Variants of a minibinder against the thiamine biosynthesis protein ThiS

A phenylalanine on a loop of ThiS, a thiamine biosynthesis protein from Acidaminococcus, was the landmark of the site addressed by this 93-residue helical minibinder. Beside it lay strands bearing small, mostly nonpolar side chains, with charged residues nearby. All structures and changes in binding described here were predicted by computer, and none was measured in the laboratory.

Target sequence: MEIMVNGKACTLKEGATVTDALKALGAVPIYTAVEVDGRLVPKEDWDAMALKKDMRLEVVSFVGGG

Starting binder sequence: SPGETAEDLINAMREAGRKFREGKISLEEYVRRFQSILPRVAESRAMGPAEKLAAVEEILALFFSEFVGKFADEENLKAYLMVILRYYERRIL

Backbone model:
């Protein structure tokens, strides 16, 4: 399935969760906030929230890789 | 706790910041404490909505002040905190 992450198309396995998307991006969870379709998904919901085709994720990490 | 005032929670944030600046807790632990304090503001029964939003804003400002001028990702820090502020505005109102 295809979703949008930070304005770019991203292909994930059917039934992928927010956590799966973050792993694919290499995002460090503790430093990351995630919005799905304009609403923050609390970290405790990431493992259970299944993504759907054409959802828009905004993934923001304040600690960058170095 | 539900009985915590704005001052209680803001002071918890200041203490976490002090320990972080003193090297007594890691960045990871500082972030965890920050993240644990925000739900406590929203859950408090000692504050009305306006007080809760002011407390959230102060806690975000304290978190921001630890990093301003220090990290290449300042714009990402602003974006991160804006996402959190929007969430708490909706949750409190």
């Amino acid at each position: 399935m295809e979703i949008m992450v930070n304005g770019k198309a991203c292909t994930l396995k059917e039934g992928a969760t927010v956590t799966d998307a973050l792993k694919a991006l290499g995002a460090v969870p503790i430093y990351t906030a995630v919005e799905v379709d304009g609403r923050l998904v609390p970290k405790e919901d990431w493992d259970a929230m299944a993504l759907k085709k054409d959802m828009r994720l905004e993934v923001v990490s304040f600690v960058g890789g170095g | 706790s539900p009985g915590e005032t704005a001052e209680d929670l803001i002071n918890a944030m200041r203490e976490a910041g002090r320990k972080f600046r003193e090297g007594k807790i890691s960045l990871e632990e500082y972030v965890r404490r920050f993240q644990s304090i925000l739900p406590r503001v929203a859950e408090s029964r000692a504050m009305g909505p306006a007080e809760k939003l002011a407390a959230v804003e102060e806690i975000l400002a304290l978190f921001f002040s630890e990093f301003v001028g220090k990290f290449a990702d300042e714009e990402n820090l602003k974006a991160y905190l804006m996402v959190i502020l929007r969430y708490y505005e909706r949750r409190i109102l």

In the starting model, the binder's V31, F63, F67, L77 and Y80 gathered around that phenylalanine, target F62. Binder helix 2 lay against target I30 and Y31, while helix 4 crossed the strands at A33, E35 and V60. Each variant was made from the incumbent, the best design up to that point, and ranked against it.

V83N placed an amide on helix 4, where valine had rested against target E35 and L40. The variant ranked far lower than the starting design. It could not be placed reliably on the target, so its contacts were unknown, but a polar group was probably costly to bury at this position.

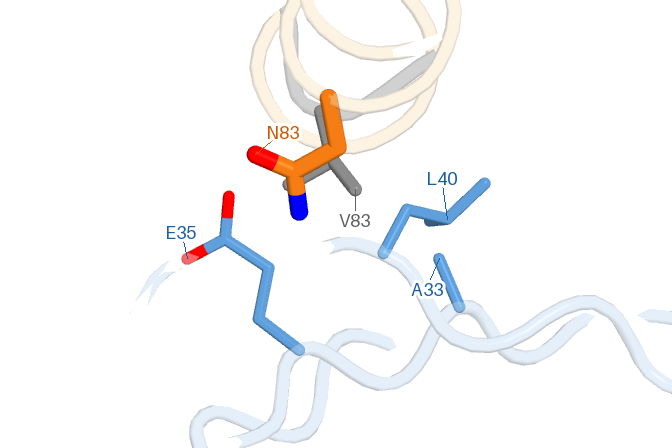
V83N with target A33, E35 and L40; in the close-ups the old side chain is gray, the new one orange and target residues blue. These views use one predicted model apiece and draw its polar contacts as dashes; only those that persist from model to model count as bonds in the text.

F67V shortened a helix 3 side chain that had leaned on target F62. This design ranked higher and became the incumbent. The valine made no consistent target contact, but binder A72 now reached F62, while binder A79 left target V60. Removing the ring may have let neighboring residues settle more comfortably around F62.

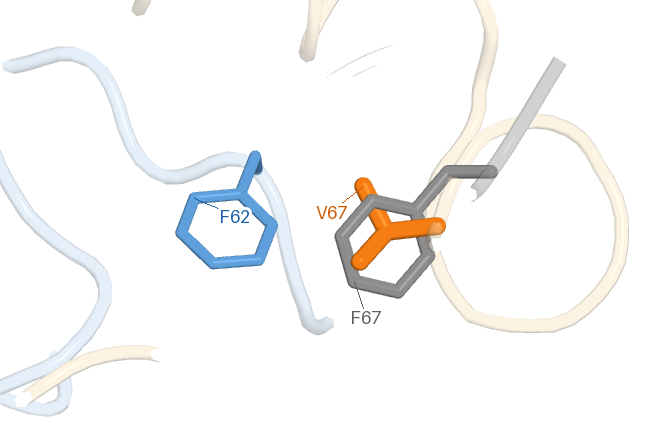
F67V beside target F62.

Y80F removed the hydroxyl from the helix 4 tyrosine that covered target T32, A33 and F62. It ranked lower, and tyrosine was retained. The ring kept the same partners, but binder Q35 lost its hydrogen bonds to target K43 and the backbone of I30. The cost may therefore have arisen on helix 2, away from the mutation.

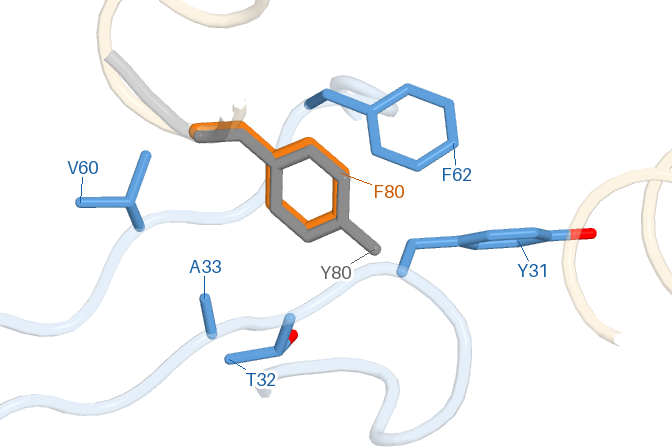
Y80F with target T32, A33 and F62.

V83M lengthened the valine that, in the incumbent, touched target A33, E35 and L40. The variant ranked higher and was carried forward. Methionine kept A33 and E35 and exchanged L40 for E58 and V60, and binder A79 regained its contact with V60. A flexible, nonpolar chain apparently spanned these strands better than a short one.

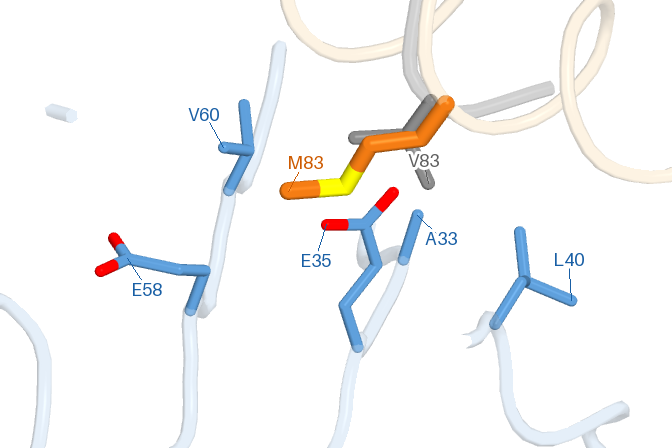
V83M among target A33, E35, L40, E58 and V60.

On helix 4, N76Y replaced an asparagine that only grazed target V60, S61 and F62. The ranking was essentially unchanged, so asparagine stayed. The tyrosine lay against G65, near the target's C terminus, where a probably mobile glycine would offer a ring little to grip.

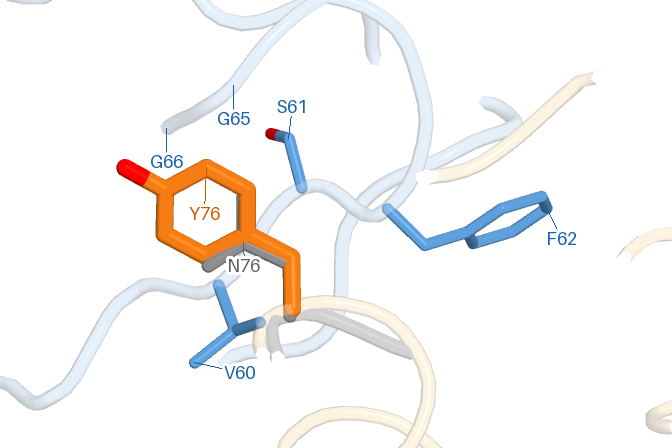
N76Y near target V60, S61, F62 and G65.

Y80L substituted an aliphatic side chain for the ring over target T32, A33 and F62. The result ranked below the incumbent. Leucine touched T32, A33 and V60 but no longer reached F62, and that loss plausibly accounted for the decline.

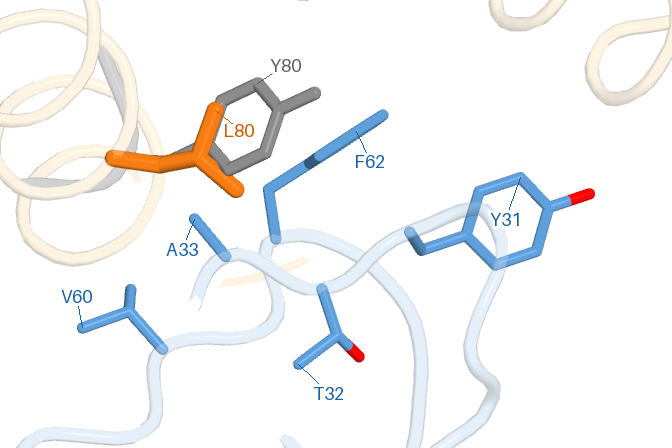
Y80L with target T32, A33, V60 and F62.

E28M/F63A/R86G altered three helices at once. Binder E28 had contacted target I30, F63 had rested on target F62, and R86 had formed a salt bridge with target E35. The combination ranked far lower. Methionine preserved the I30 contact, whereas neither the alanine nor the glycine held on to the target. Loss of the aromatic contact, the salt bridge or both was the likely cause, although this variant could not separate them.

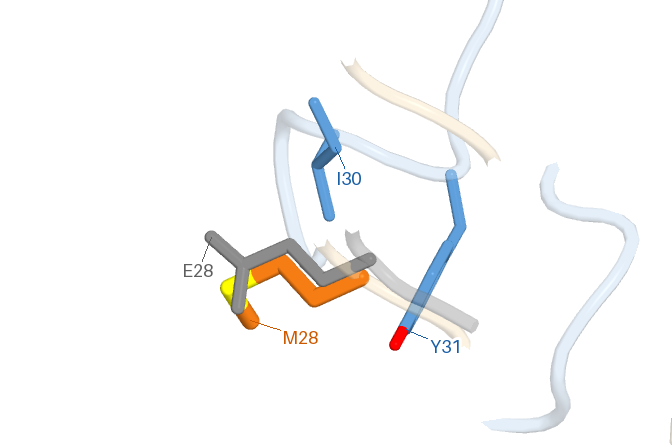
E28M beside target I30 and Y31.

Q35E/F71D/Y80F introduced two acids and again removed the tyrosine hydroxyl. Binder Q35 had been hydrogen-bonded to the backbone of target I30, the loop residue F71 had skimmed target F62 and V63, and Y80 had covered T32, A33 and F62. Together the mutations ranked higher, and all three entered the incumbent. The binder's new E35 formed a salt bridge with target K43, D71 remained peripheral, and F80 kept the tyrosine's partners. Binder D73 also gained a main-chain hydrogen bond with the backbone of target F62, while V67 met F62 and N76 met V60. The charge pair and the backbone bond were plausible contributors, but no single mutation could be credited.

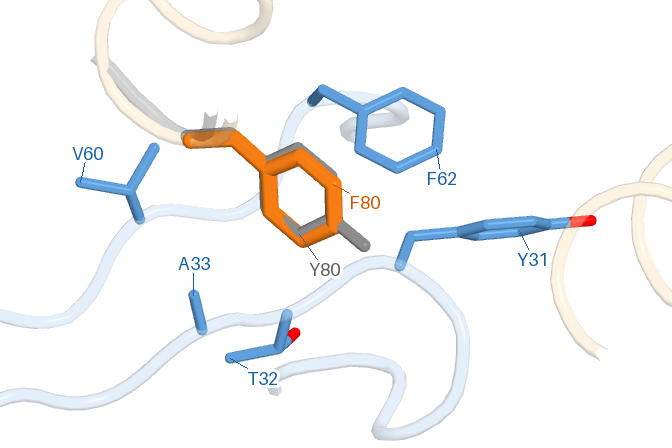
The Y80F mutation of Q35E/F71D/Y80F, with target T32, A33 and F62.

F80S put a small polar residue in place of the ring lying on target T32, A33 and F62. This variant ranked lower. Serine made only glancing contact with A33, V60 and F62, presumably leaving that surface poorly covered, and a new contact between binder N76 and target S61 did not compensate.

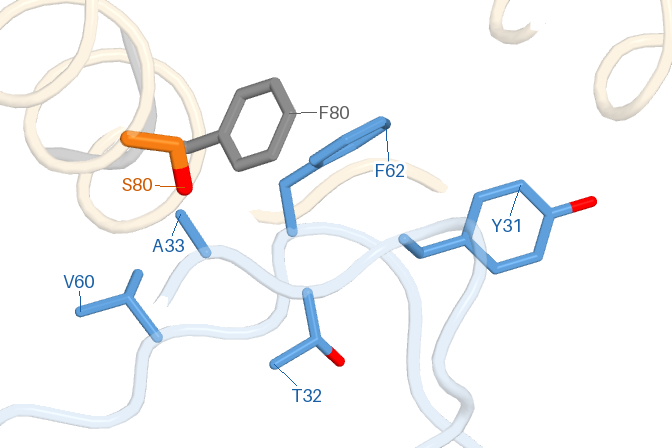
F80S with target A33, V60 and F62.

M83I introduced a branched side chain where methionine had stretched across target A33, E35, E58 and V60. The ranking fell, and methionine was kept. Isoleucine touched L40 instead of E58, and contacts of binder N76 with target V60 and of binder Y87 with target P42 disappeared. Like valine, it seemed to lack the reach or flexibility that suited this position.

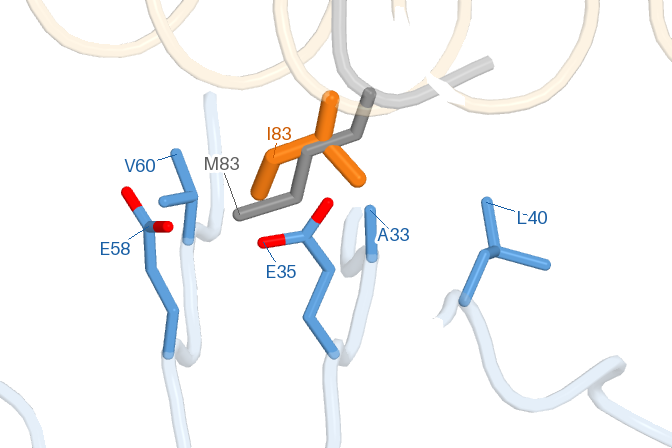
M83I among target A33, E35, L40, E58 and V60.

F80H set a smaller, polar ring where phenylalanine had met target T32, A33 and F62. It ranked lower than the incumbent. Histidine touched the same residues, so the contacts did not explain the result. Burying its ring nitrogens against a largely nonpolar surface may have carried a penalty.

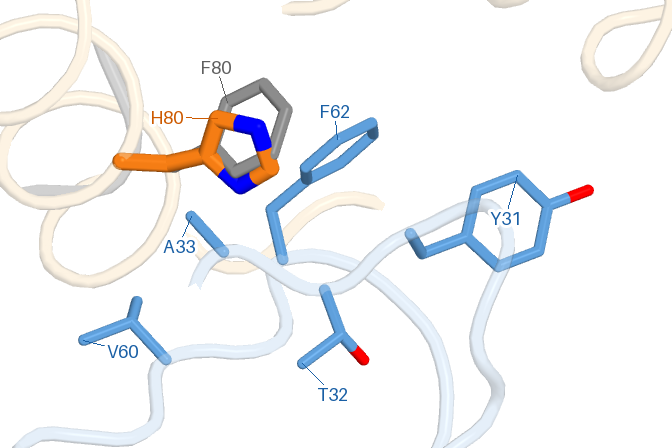
F80H with target T32, A33 and F62.

A79Y enlarged a helix 4 alanine that sat against target V60. The variant ranked about level with the incumbent and was not adopted. Tyrosine still contacted only V60, which binder F80 now touched as well. The position evidently had room for a ring but little use for one.

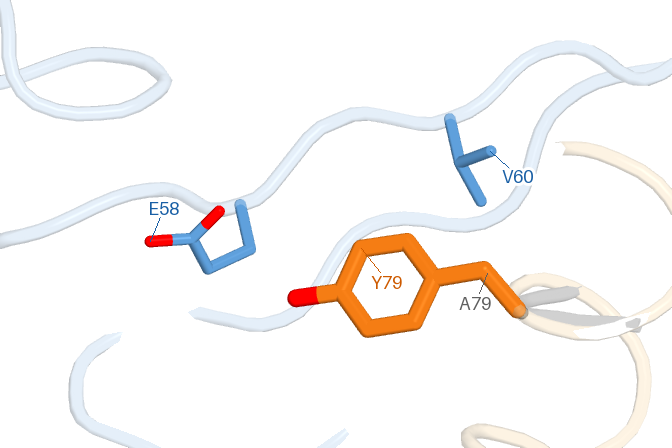
A79Y near target E58 and V60.

With F80I, a branched aliphatic residue replaced the ring on target T32, A33 and F62. There was no appreciable change in rank, and phenylalanine remained. Isoleucine contacted A33, V60, S61 and F62, while binder N76, A79 and M83 lost contact with F62, V60 and A33, respectively. Unlike leucine in the earlier background, it reached F62, which may explain why it was tolerated.

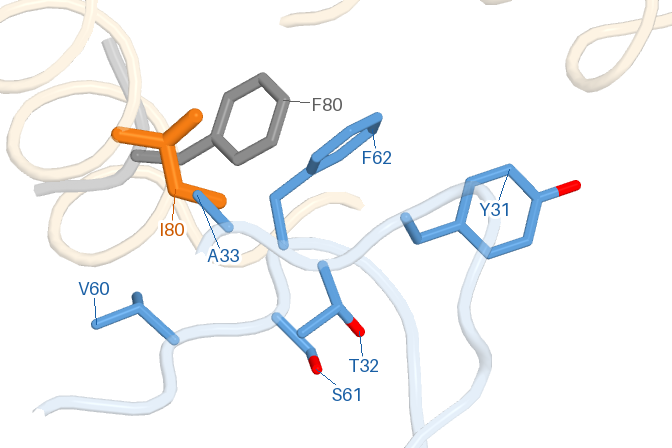
F80I with target A33, V60, S61 and F62.

F63V trimmed the helix 3 phenylalanine that abutted target F62. The design ranked far lower. Valine found no lasting contact and the binder shifted on the target, separating N76 from target V60, Y87 from P42 and R90 from R39. The ring thus appeared to hold the binder in register, suggesting that its removal had also contributed to the outcome of E28M/F63A/R86G.

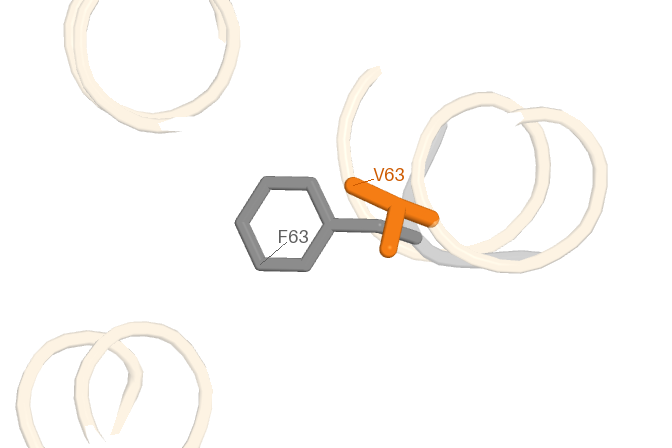
F63V, with the previous binder superimposed on the new pose and no target residue near enough to be drawn.

On helix 2, V31W placed an indole where valine had fitted against target I30 and Y31. This variant fell far below the incumbent. Tryptophan kept both partners and added F62, and binder E28 gained a backbone hydrogen bond to target Y31. However, binder E35 no longer lay closely against K43, and target F62 lost both its contact with V67 and its backbone bond to D73. The bulky ring probably crowded out these interactions.

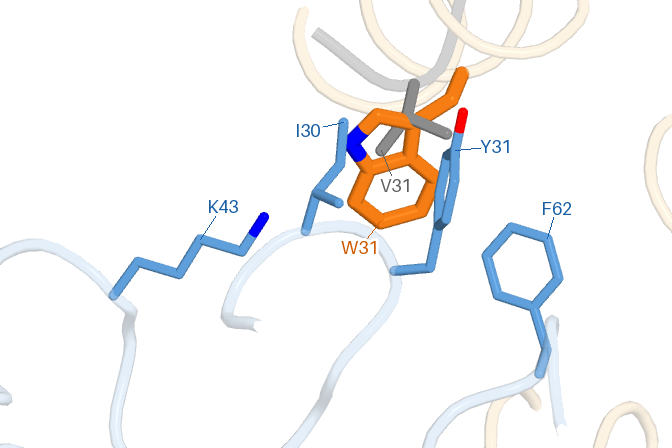
V31W with target I30, Y31, K43 and F62.

F80Q exchanged the ring over target T32, A33 and F62 for a flexible amide. It ranked lower. Glutamine still reached A33 and F62, but binder N76 parted from F62 and M83 from A33. As with serine and histidine, a polar side chain seemed poorly matched to this patch.

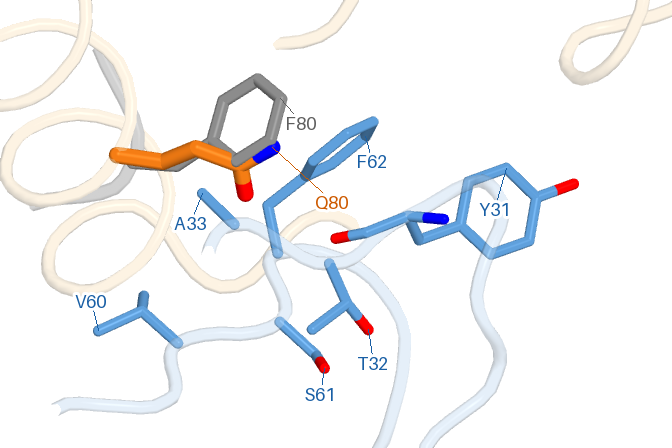
F80Q with target T32, A33 and F62.

L77V/F80Y/I84L combined three conservative mutations on helix 4. L77 had contacted target F62, F80 had covered T32, A33 and F62, and I84 had only brushed L40. The ranking held roughly steady, and the incumbent was retained. V77 still touched F62, Y80 lay on A33 and F62, and L84 rested against L40, while binder V67 lost F62. Small gains and losses may have cancelled, but the individual effects were unresolved.

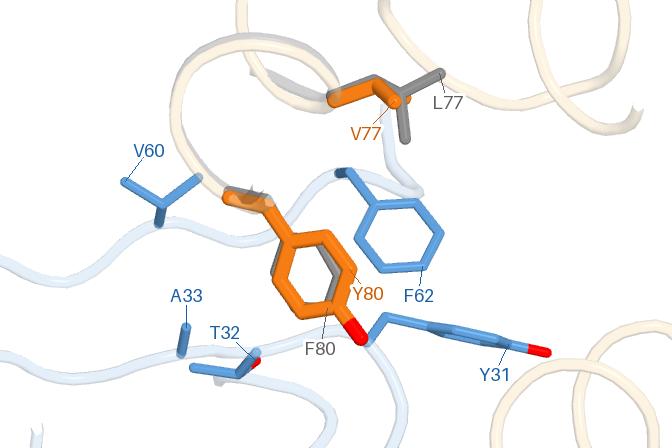
F80Y and L77V with target T32, A33 and F62.

E35F replaced the binder glutamate that had lain against target K43 and formed a salt bridge with it. The variant ranked lower. Phenylalanine made only marginal contact with target I30, and binder N76 lost its contact with F62. A charge pair had apparently been given up for a ring with little to rest on.

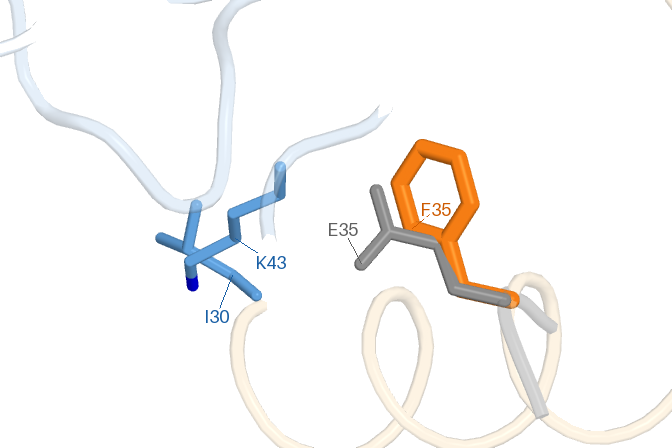
Binder E35F near target I30 and K43.

F80V put a short, branched side chain in place of the ring contacting target T32, A33 and F62. It ranked on a par with the incumbent and was not carried forward. Valine touched A33, V60 and F62; binder M83 gained target V34 and L40 but lost E58, and A79 left V60. As with isoleucine, nonpolar contact that included F62 seemed sufficient without an aromatic ring.

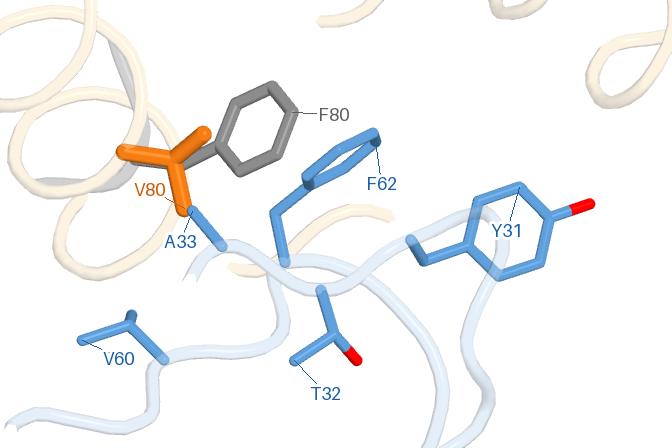
F80V with target A33, V60 and F62.

The best design overall carried Q35E/F67V/F71D/Y80F/V83M. It ranked far higher than the starting design, and its interface was predicted with confidence.

Final binder sequence: SPGETAEDLINAMREAGRKFREGKISLEEYVRRFESILPRVAESRAMGPAEKLAAVEEILALFFSEVVGKDADEENLKAFLMMILRYYERRIL

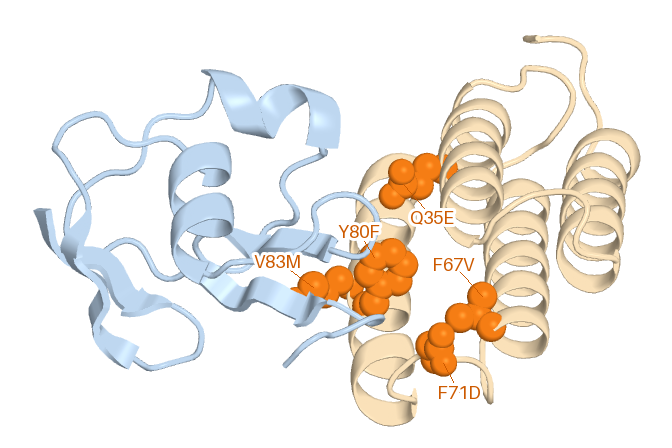
The final complex, with the target in pale blue, the binder in pale orange and side chains that differ from the start as orange spheres.

The predictions favored a binder that enclosed target F62 without crowding it. This meant keeping phenylalanine at binder position 63, with smaller nonpolar residues at 67 and 77 and the backbone of D73 within hydrogen-bonding reach. Over the target's strands, they favored a long, flexible, nonpolar methionine at 83 and a hydrophobic residue at 80 that reached both A33 and F62. Phenylalanine, isoleucine and valine served comparably there, whereas the preference between phenylalanine and tyrosine seemed to depend on the surrounding sequence. At the margins, the favored design set a compact valine at 31 against target I30 and Y31 and a glutamate at 35 opposite target K43. It also paired R86 with target E35, although that residue was never varied alone.

The predictions disfavored shrinking binder F63, placing tryptophan at 31, replacing the acid at 35 with a ring, and introducing asparagine at 83 or serine, histidine, glutamine or leucine at 80. Added aromatic bulk at 76 or 79 brought no predicted gain in binding.